Q: What is the target, and what does the starting design look like?

A: The target is a universal stress protein from Chloroflexota, possibly a single domain of it, and the binder is a nanobody.

Target: MYHKIMVPLDGSDFAEEALPHALKLAEAFNSELYLVQVVLSPAMIAVPYDISYQFSESYRAAALKEAHDYMSHIAERYKEQFPNRIHTKVIEGSVADSLLEYADFNGIDLIVMATHGRSGISRWVLGSVAERLLRSAKCPIFLVRVHQGNE

Starting nanobody: QVQLQESGGGLVQAGGSLRLSCAASERGFSILAMGWFRQAPGREREFLAQINWNGGRTYYAESVKDRTTISRDNAKNTVYLEMNNLNADDTGIYFCAALAVDVDDPDKVSMYWGQGTQVTVSS

All structures and binding outcomes here come from computer prediction, not measurement. Numbering runs sequentially along each chain, with no antibody scheme.

Q: How does the nanobody sit?

A: It gathers around a target helix. Its Ala33, Phe37, Phe47, Gln50, Leu99 and Met111 surround target Phe55, while its Leu32, Asn52 and Leu99 meet target Tyr59. CDR3 reaches on to target Leu40, Ile45 and Val129. Each candidate is compared with the parent, the best design so far.

Q: What does A98K+L99V do?

A: In CDR3, Ala98 grazes target Phe55, and Leu99 rests against target Phe55 and Tyr59. The pair is expected to reduce affinity sharply, and no reliable pose emerges. A charge beside these rings or a shorter side chain at 99 could be responsible.

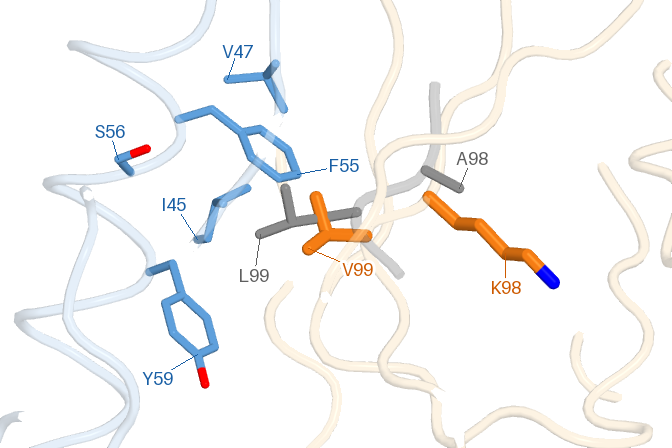
A98K+L99V near target Phe55 and Tyr59, with old side chains gray, new ones orange and target residues blue. Here and below, any dashes link polar atoms that lie close in one sampled model; the text goes by what most predictions agree on, which may be fewer bonds.

Q: And L32F+A33R+D104E?

A: Binder Leu32 touches target Tyr59, Ala33 touches target Phe55, and Asp104 forms a salt bridge with target Arg123. This candidate scores far below the parent, with its placement uncertain. Larger side chains may crowd the helix, though no swap is isolated.

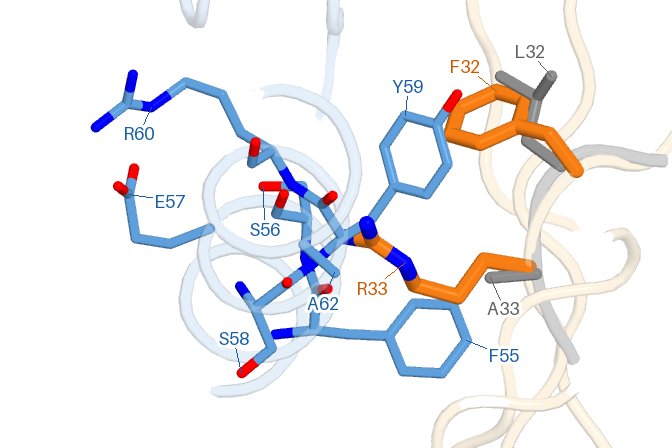
L32F+A33R laid onto the parent's pose, near target Phe55 and Tyr59.

Q: What about L99E alone?

A: It replaces the leucine lying against target Phe55 and Tyr59. The modelled interaction gets much weaker and lacks a dependable pose. Burying a carboxylate against aromatic rings is probably costly.

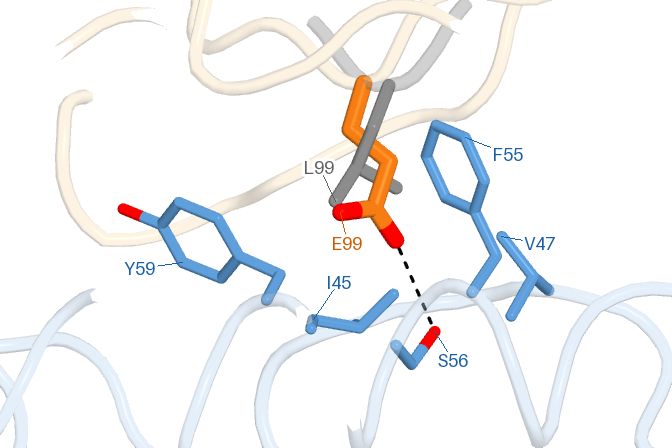
L99E beside target Ile45, Phe55 and Tyr59.

Q: How does N52S fare?

A: Asn52, in CDR2, leans on target Tyr59. The candidate scores about level with the parent, which stays. Serine hydrogen-bonds to target Glu66 instead, perhaps an even trade.

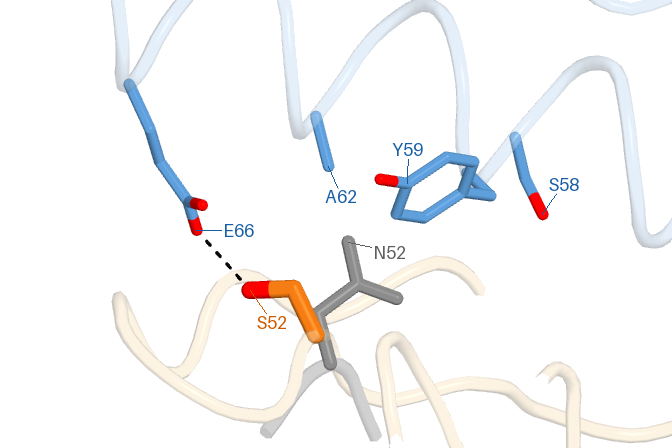
N52S with target Tyr59, Ala62 and Glu66.

Q: What happens with L32I+L99V?

A: Both binder leucines contact target Tyr59, and Leu99 also meets Phe55. A large drop in affinity is predicted, with no trustworthy pose. Both replacements are hydrophobic, so shape and reach seem to matter as well as greasiness.

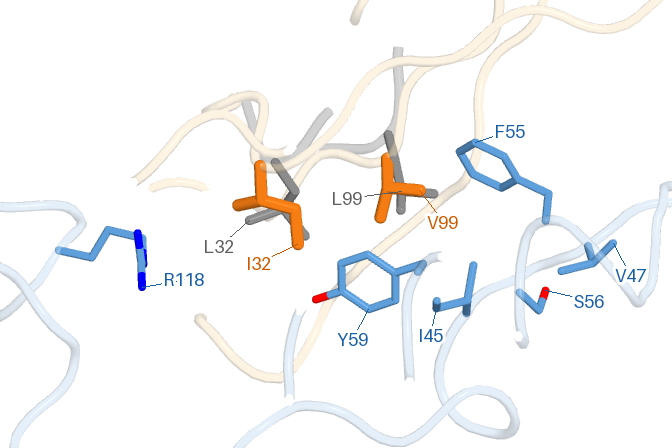
L32I+L99V near target Phe55 and Tyr59.

Q: And S30K+L99W?

A: Binder Ser30 brushes target Arg118 and Ser119, while Leu99 sits on the two target rings. The candidate falls far below the parent and finds no convincing placement. Tryptophan may be too bulky, or lysine may be repelled by Arg118.

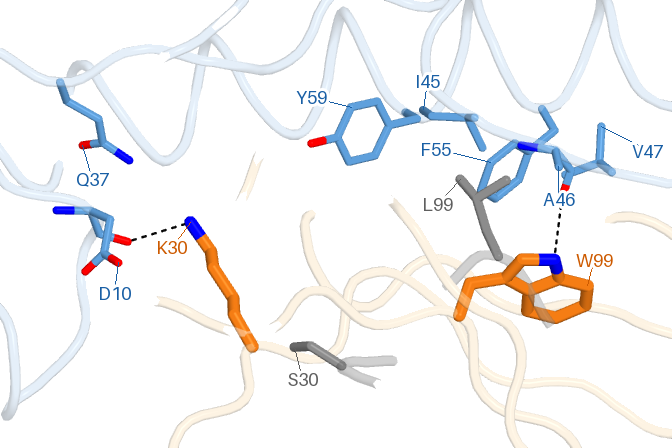
S30K+L99W with target Ile45, Phe55 and Tyr59.

Q: What comes of M34V+N52M?

A: Binder Met34 only skims target Phe55, and Asn52 touches target Tyr59. The swaps are expected to enhance affinity, and this becomes the parent. Val34 remains marginal, whereas Met52 lies along target Tyr59, Ala62, Ala63 and Glu66. That broader packing plausibly helps, although the swaps are not separated. Binder Asp104 loses its salt bridge, so that bond appears dispensable.

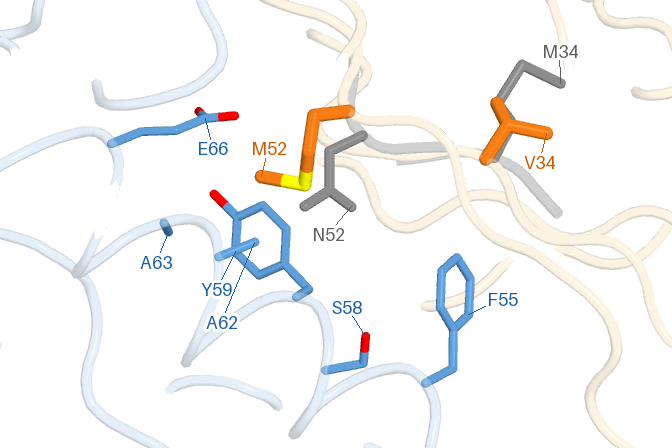
M34V+N52M with target Phe55, Tyr59, Ala62, Ala63 and Glu66.

Q: How about M52F?

A: It replaces the methionine spanning those four target residues. The modelled interaction becomes far weaker, and the pose is unresolved. A rigid ring may fit this helix face less easily than a flexible chain.

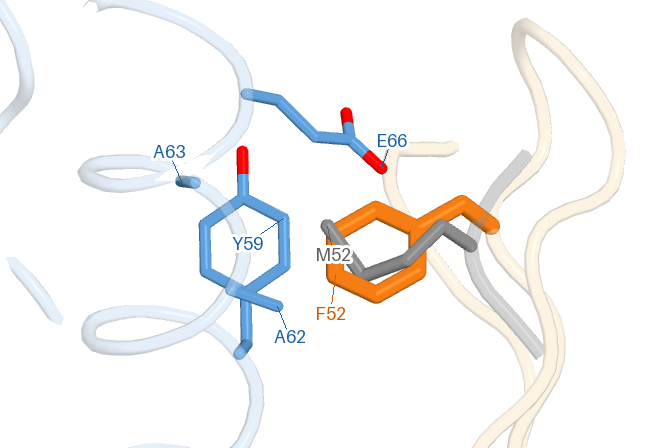
M52F beside target Tyr59, Ala62, Ala63 and Glu66.

Q: What does N54E+D107H do?

A: Binder Asn54 hardly reaches target Glu66. Binder Asp107 contacts target Ser94 and hydrogen-bonds to the backbone of Val95. Predicted affinity is essentially unchanged, so the parent stays. Glu54 remains peripheral, and His107 only brushes target Leu40, Ser94 and Arg132, suggesting that the lost bond contributes little.

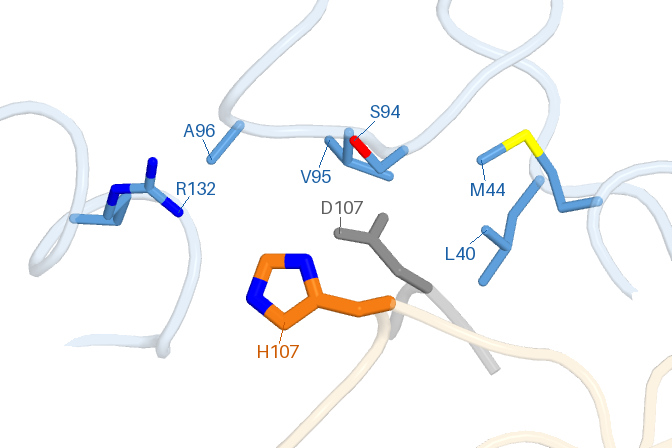
D107H near target Leu40, Ser94, Val95 and Arg132.

Q: And Q50D+R57H+M111F?

A: Binder Gln50 touches target Phe55, Ser58 and Tyr59, hydrogen-bonding to Ser58. Binder Arg57 lies against target Glu66 and pairs with Asp69, but sits near the positive Lys65. Binder Met111 covers target Val47, Ser52 and Phe55. The candidate scores much like the parent and is not kept. In a shifted pose, Asp50 retains Phe55 and the Ser58 bond, His57 meets target Ala62, Lys65 and Glu66, and Phe111 adds target Pro48. Gains and losses may cancel.

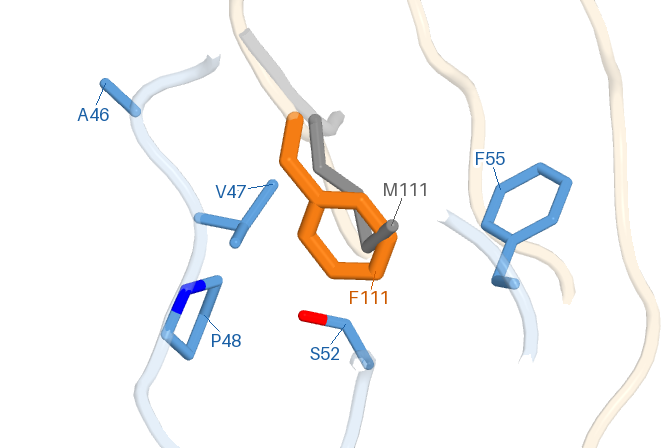
M111F with target Val47, Pro48, Ser52 and Phe55.

Q: What about M111I?

A: Again the methionine on target Val47, Ser52 and Phe55 goes. The modelled interaction holds steady, leaving the parent in place. Isoleucine keeps only Phe55, which may be the contact that counts here.

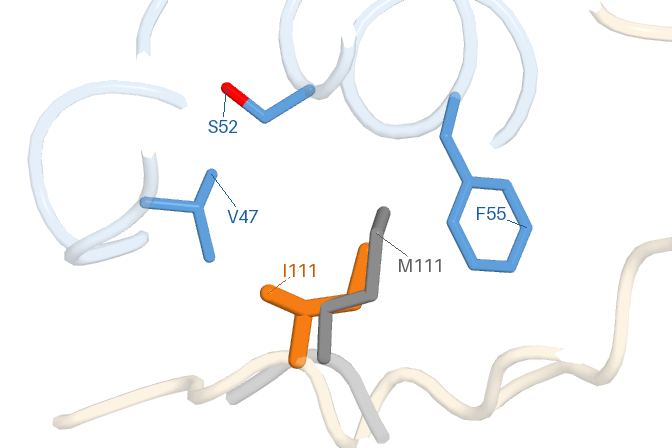
M111I beside target Val47, Ser52 and Phe55.

Q: How does R57S turn out?

A: Binder Arg57 has its salt bridge to target Asp69, its contact with Glu66 and its like-charged neighbour Lys65. The swap scores above the parent and is carried forward. Serine hydrogen-bonds to target Glu66 through both side chain and backbone. Those bonds, plus relief from Lys65, seem to outweigh the salt bridge.

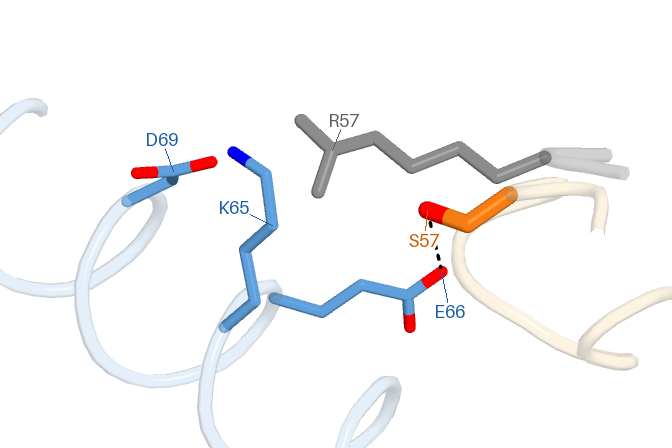
R57S with target Lys65, Glu66 and Asp69.

Q: And G56R+L99I+V109M?

A: Binder Gly56 is at the fringe of target Glu66, Leu99 rests on target Phe55 and Tyr59, and Val109 now touches target Leu40 and Pro42. The modelled interaction gets stronger, making this the parent. Ile99 keeps both rings and adds target Ile45, while Met109 spans target Leu40, Ile45 and Tyr59. Arg56 makes little contact, and Ser57 keeps only its side-chain bond. Fuller hydrophobic packing is the likely reason, but no single swap can be credited.

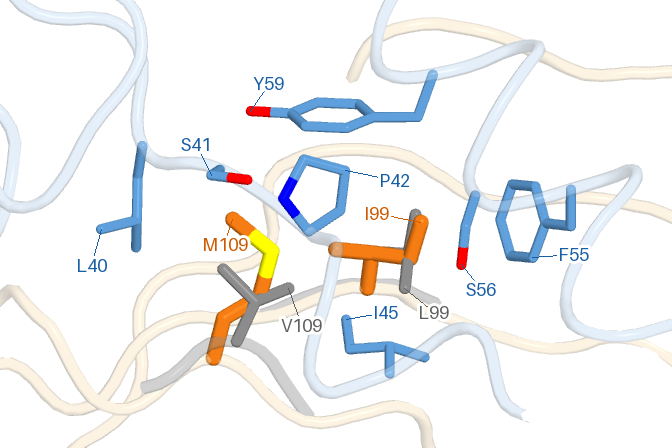
L99I+V109M among target Leu40, Ile45, Phe55 and Tyr59.

Q: What happens with I99V+V103P+D104Y?

A: Binder Ile99 contacts target Ile45, Phe55 and Tyr59, Val103 touches target Ser119, and Asp104 grazes target Ser128. The set is expected to reduce affinity. Val99 no longer reaches Tyr59, Pro103 gives up Ser119, and Tyr104 stays marginal. Every candidate with valine at 99 has scored lower, hinting that it is too short, though it always comes with other swaps.

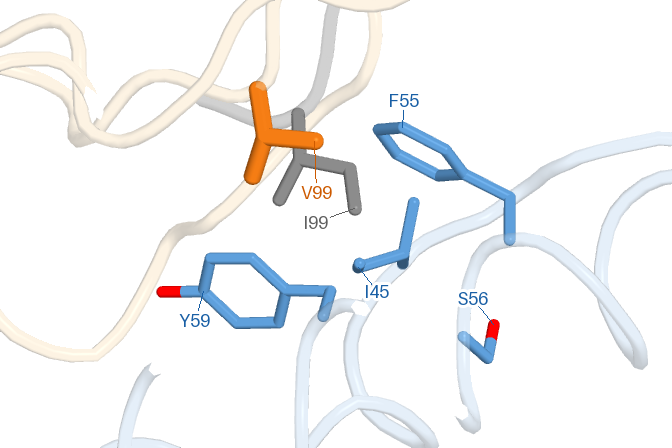
I99V near target Ile45, Phe55 and Tyr59.

Q: What about S57D?

A: Binder Ser57 donates a hydrogen bond to target Glu66. This candidate scores below the parent. Aspartate puts a negative charge next to that glutamate, probably replacing attraction with repulsion, and binder Met52 loses its Glu66 contact too.

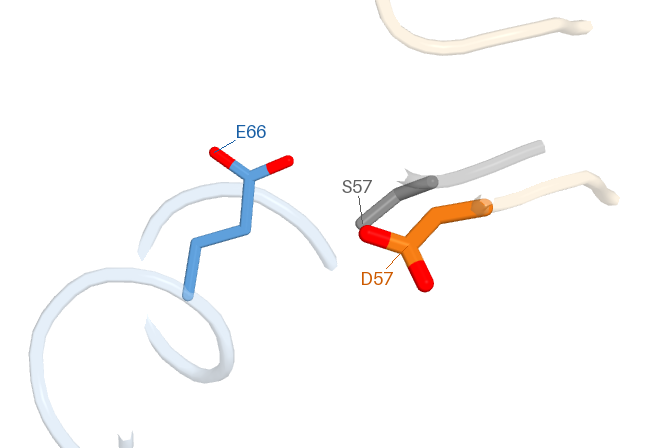
S57D beside target Glu66.

Q: And M52F+D107K+S110D?

A: Binder Met52 covers target Tyr59, Ala62, Ala63 and Glu66. Binder Asp107 meets target Leu40 and Ser94 and bonds to the Val95 backbone, while Ser110 has no lasting contact. The modelled interaction gets much weaker. Phe52 reaches the same four residues, but binder Ala33 and Phe47 lose target Phe55. Lys107 pairs with target Asp97 yet nears the positive Arg132, and Asp110 just brushes target Ala46. Phe52 is a suspect, given its earlier result alone.

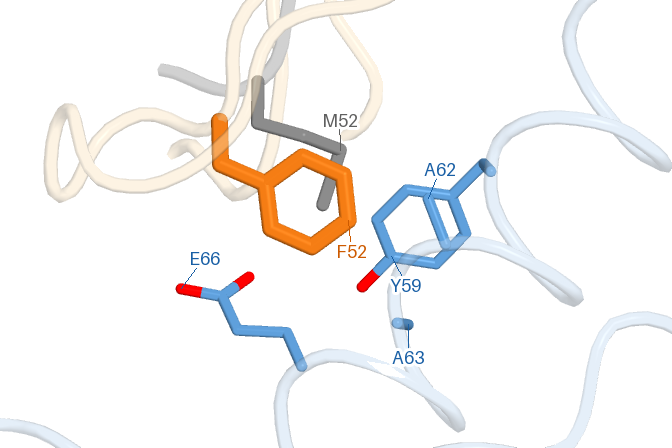
M52F against target Tyr59, Ala62, Ala63 and Glu66.

Q: Which design comes out best overall?

A: The one carrying M34V+N52M+G56R+R57S+L99I+V109M. It scores far above the start, and its predicted interface is moderately confident.

Final nanobody: QVQLQESGGGLVQAGGSLRLSCAASERGFSILAVGWFRQAPGREREFLAQIMWNGRSTYYAESVKDRTTISRDNAKNTVYLEMNNLNADDTGIYFCAAIAVDVDDPDKMSMYWGQGTQVTVSS

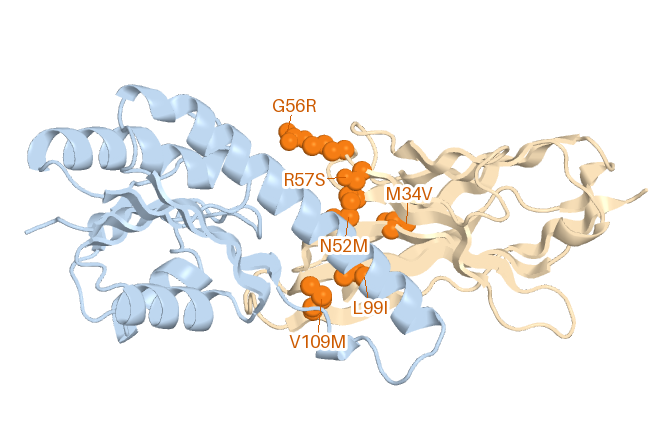
The final complex, with the target pale blue, the binder pale orange and side chains that differ from the start as orange spheres.

Q: What does this target want from a binder?

A: The predictions favor a close hydrophobic fit around target Phe55 and Tyr59, extending to Ile45 and Leu40. Binder Leu32, Ala33, Phe37 and Phe47 supply part of it. Position 99 suits leucine or isoleucine, and the best design pairs isoleucine with methionine at 109. Position 111 accepts several hydrophobic side chains.

Along the helix, they favor flexible methionine at binder 52, a hydrogen-bonding partner for target Ser58 at binder 50, and a small neutral donor such as serine at binder 57, facing target Glu66. The outlying polar bonds from binder 104 and 107 appear less important.

They disfavor glutamate at binder 99, phenylalanine at 52 and aspartate at 57. Valine or tryptophan at 99, and bulky or charged residues at 32, 33 and 98, also look risky, though that evidence comes only from combined swaps.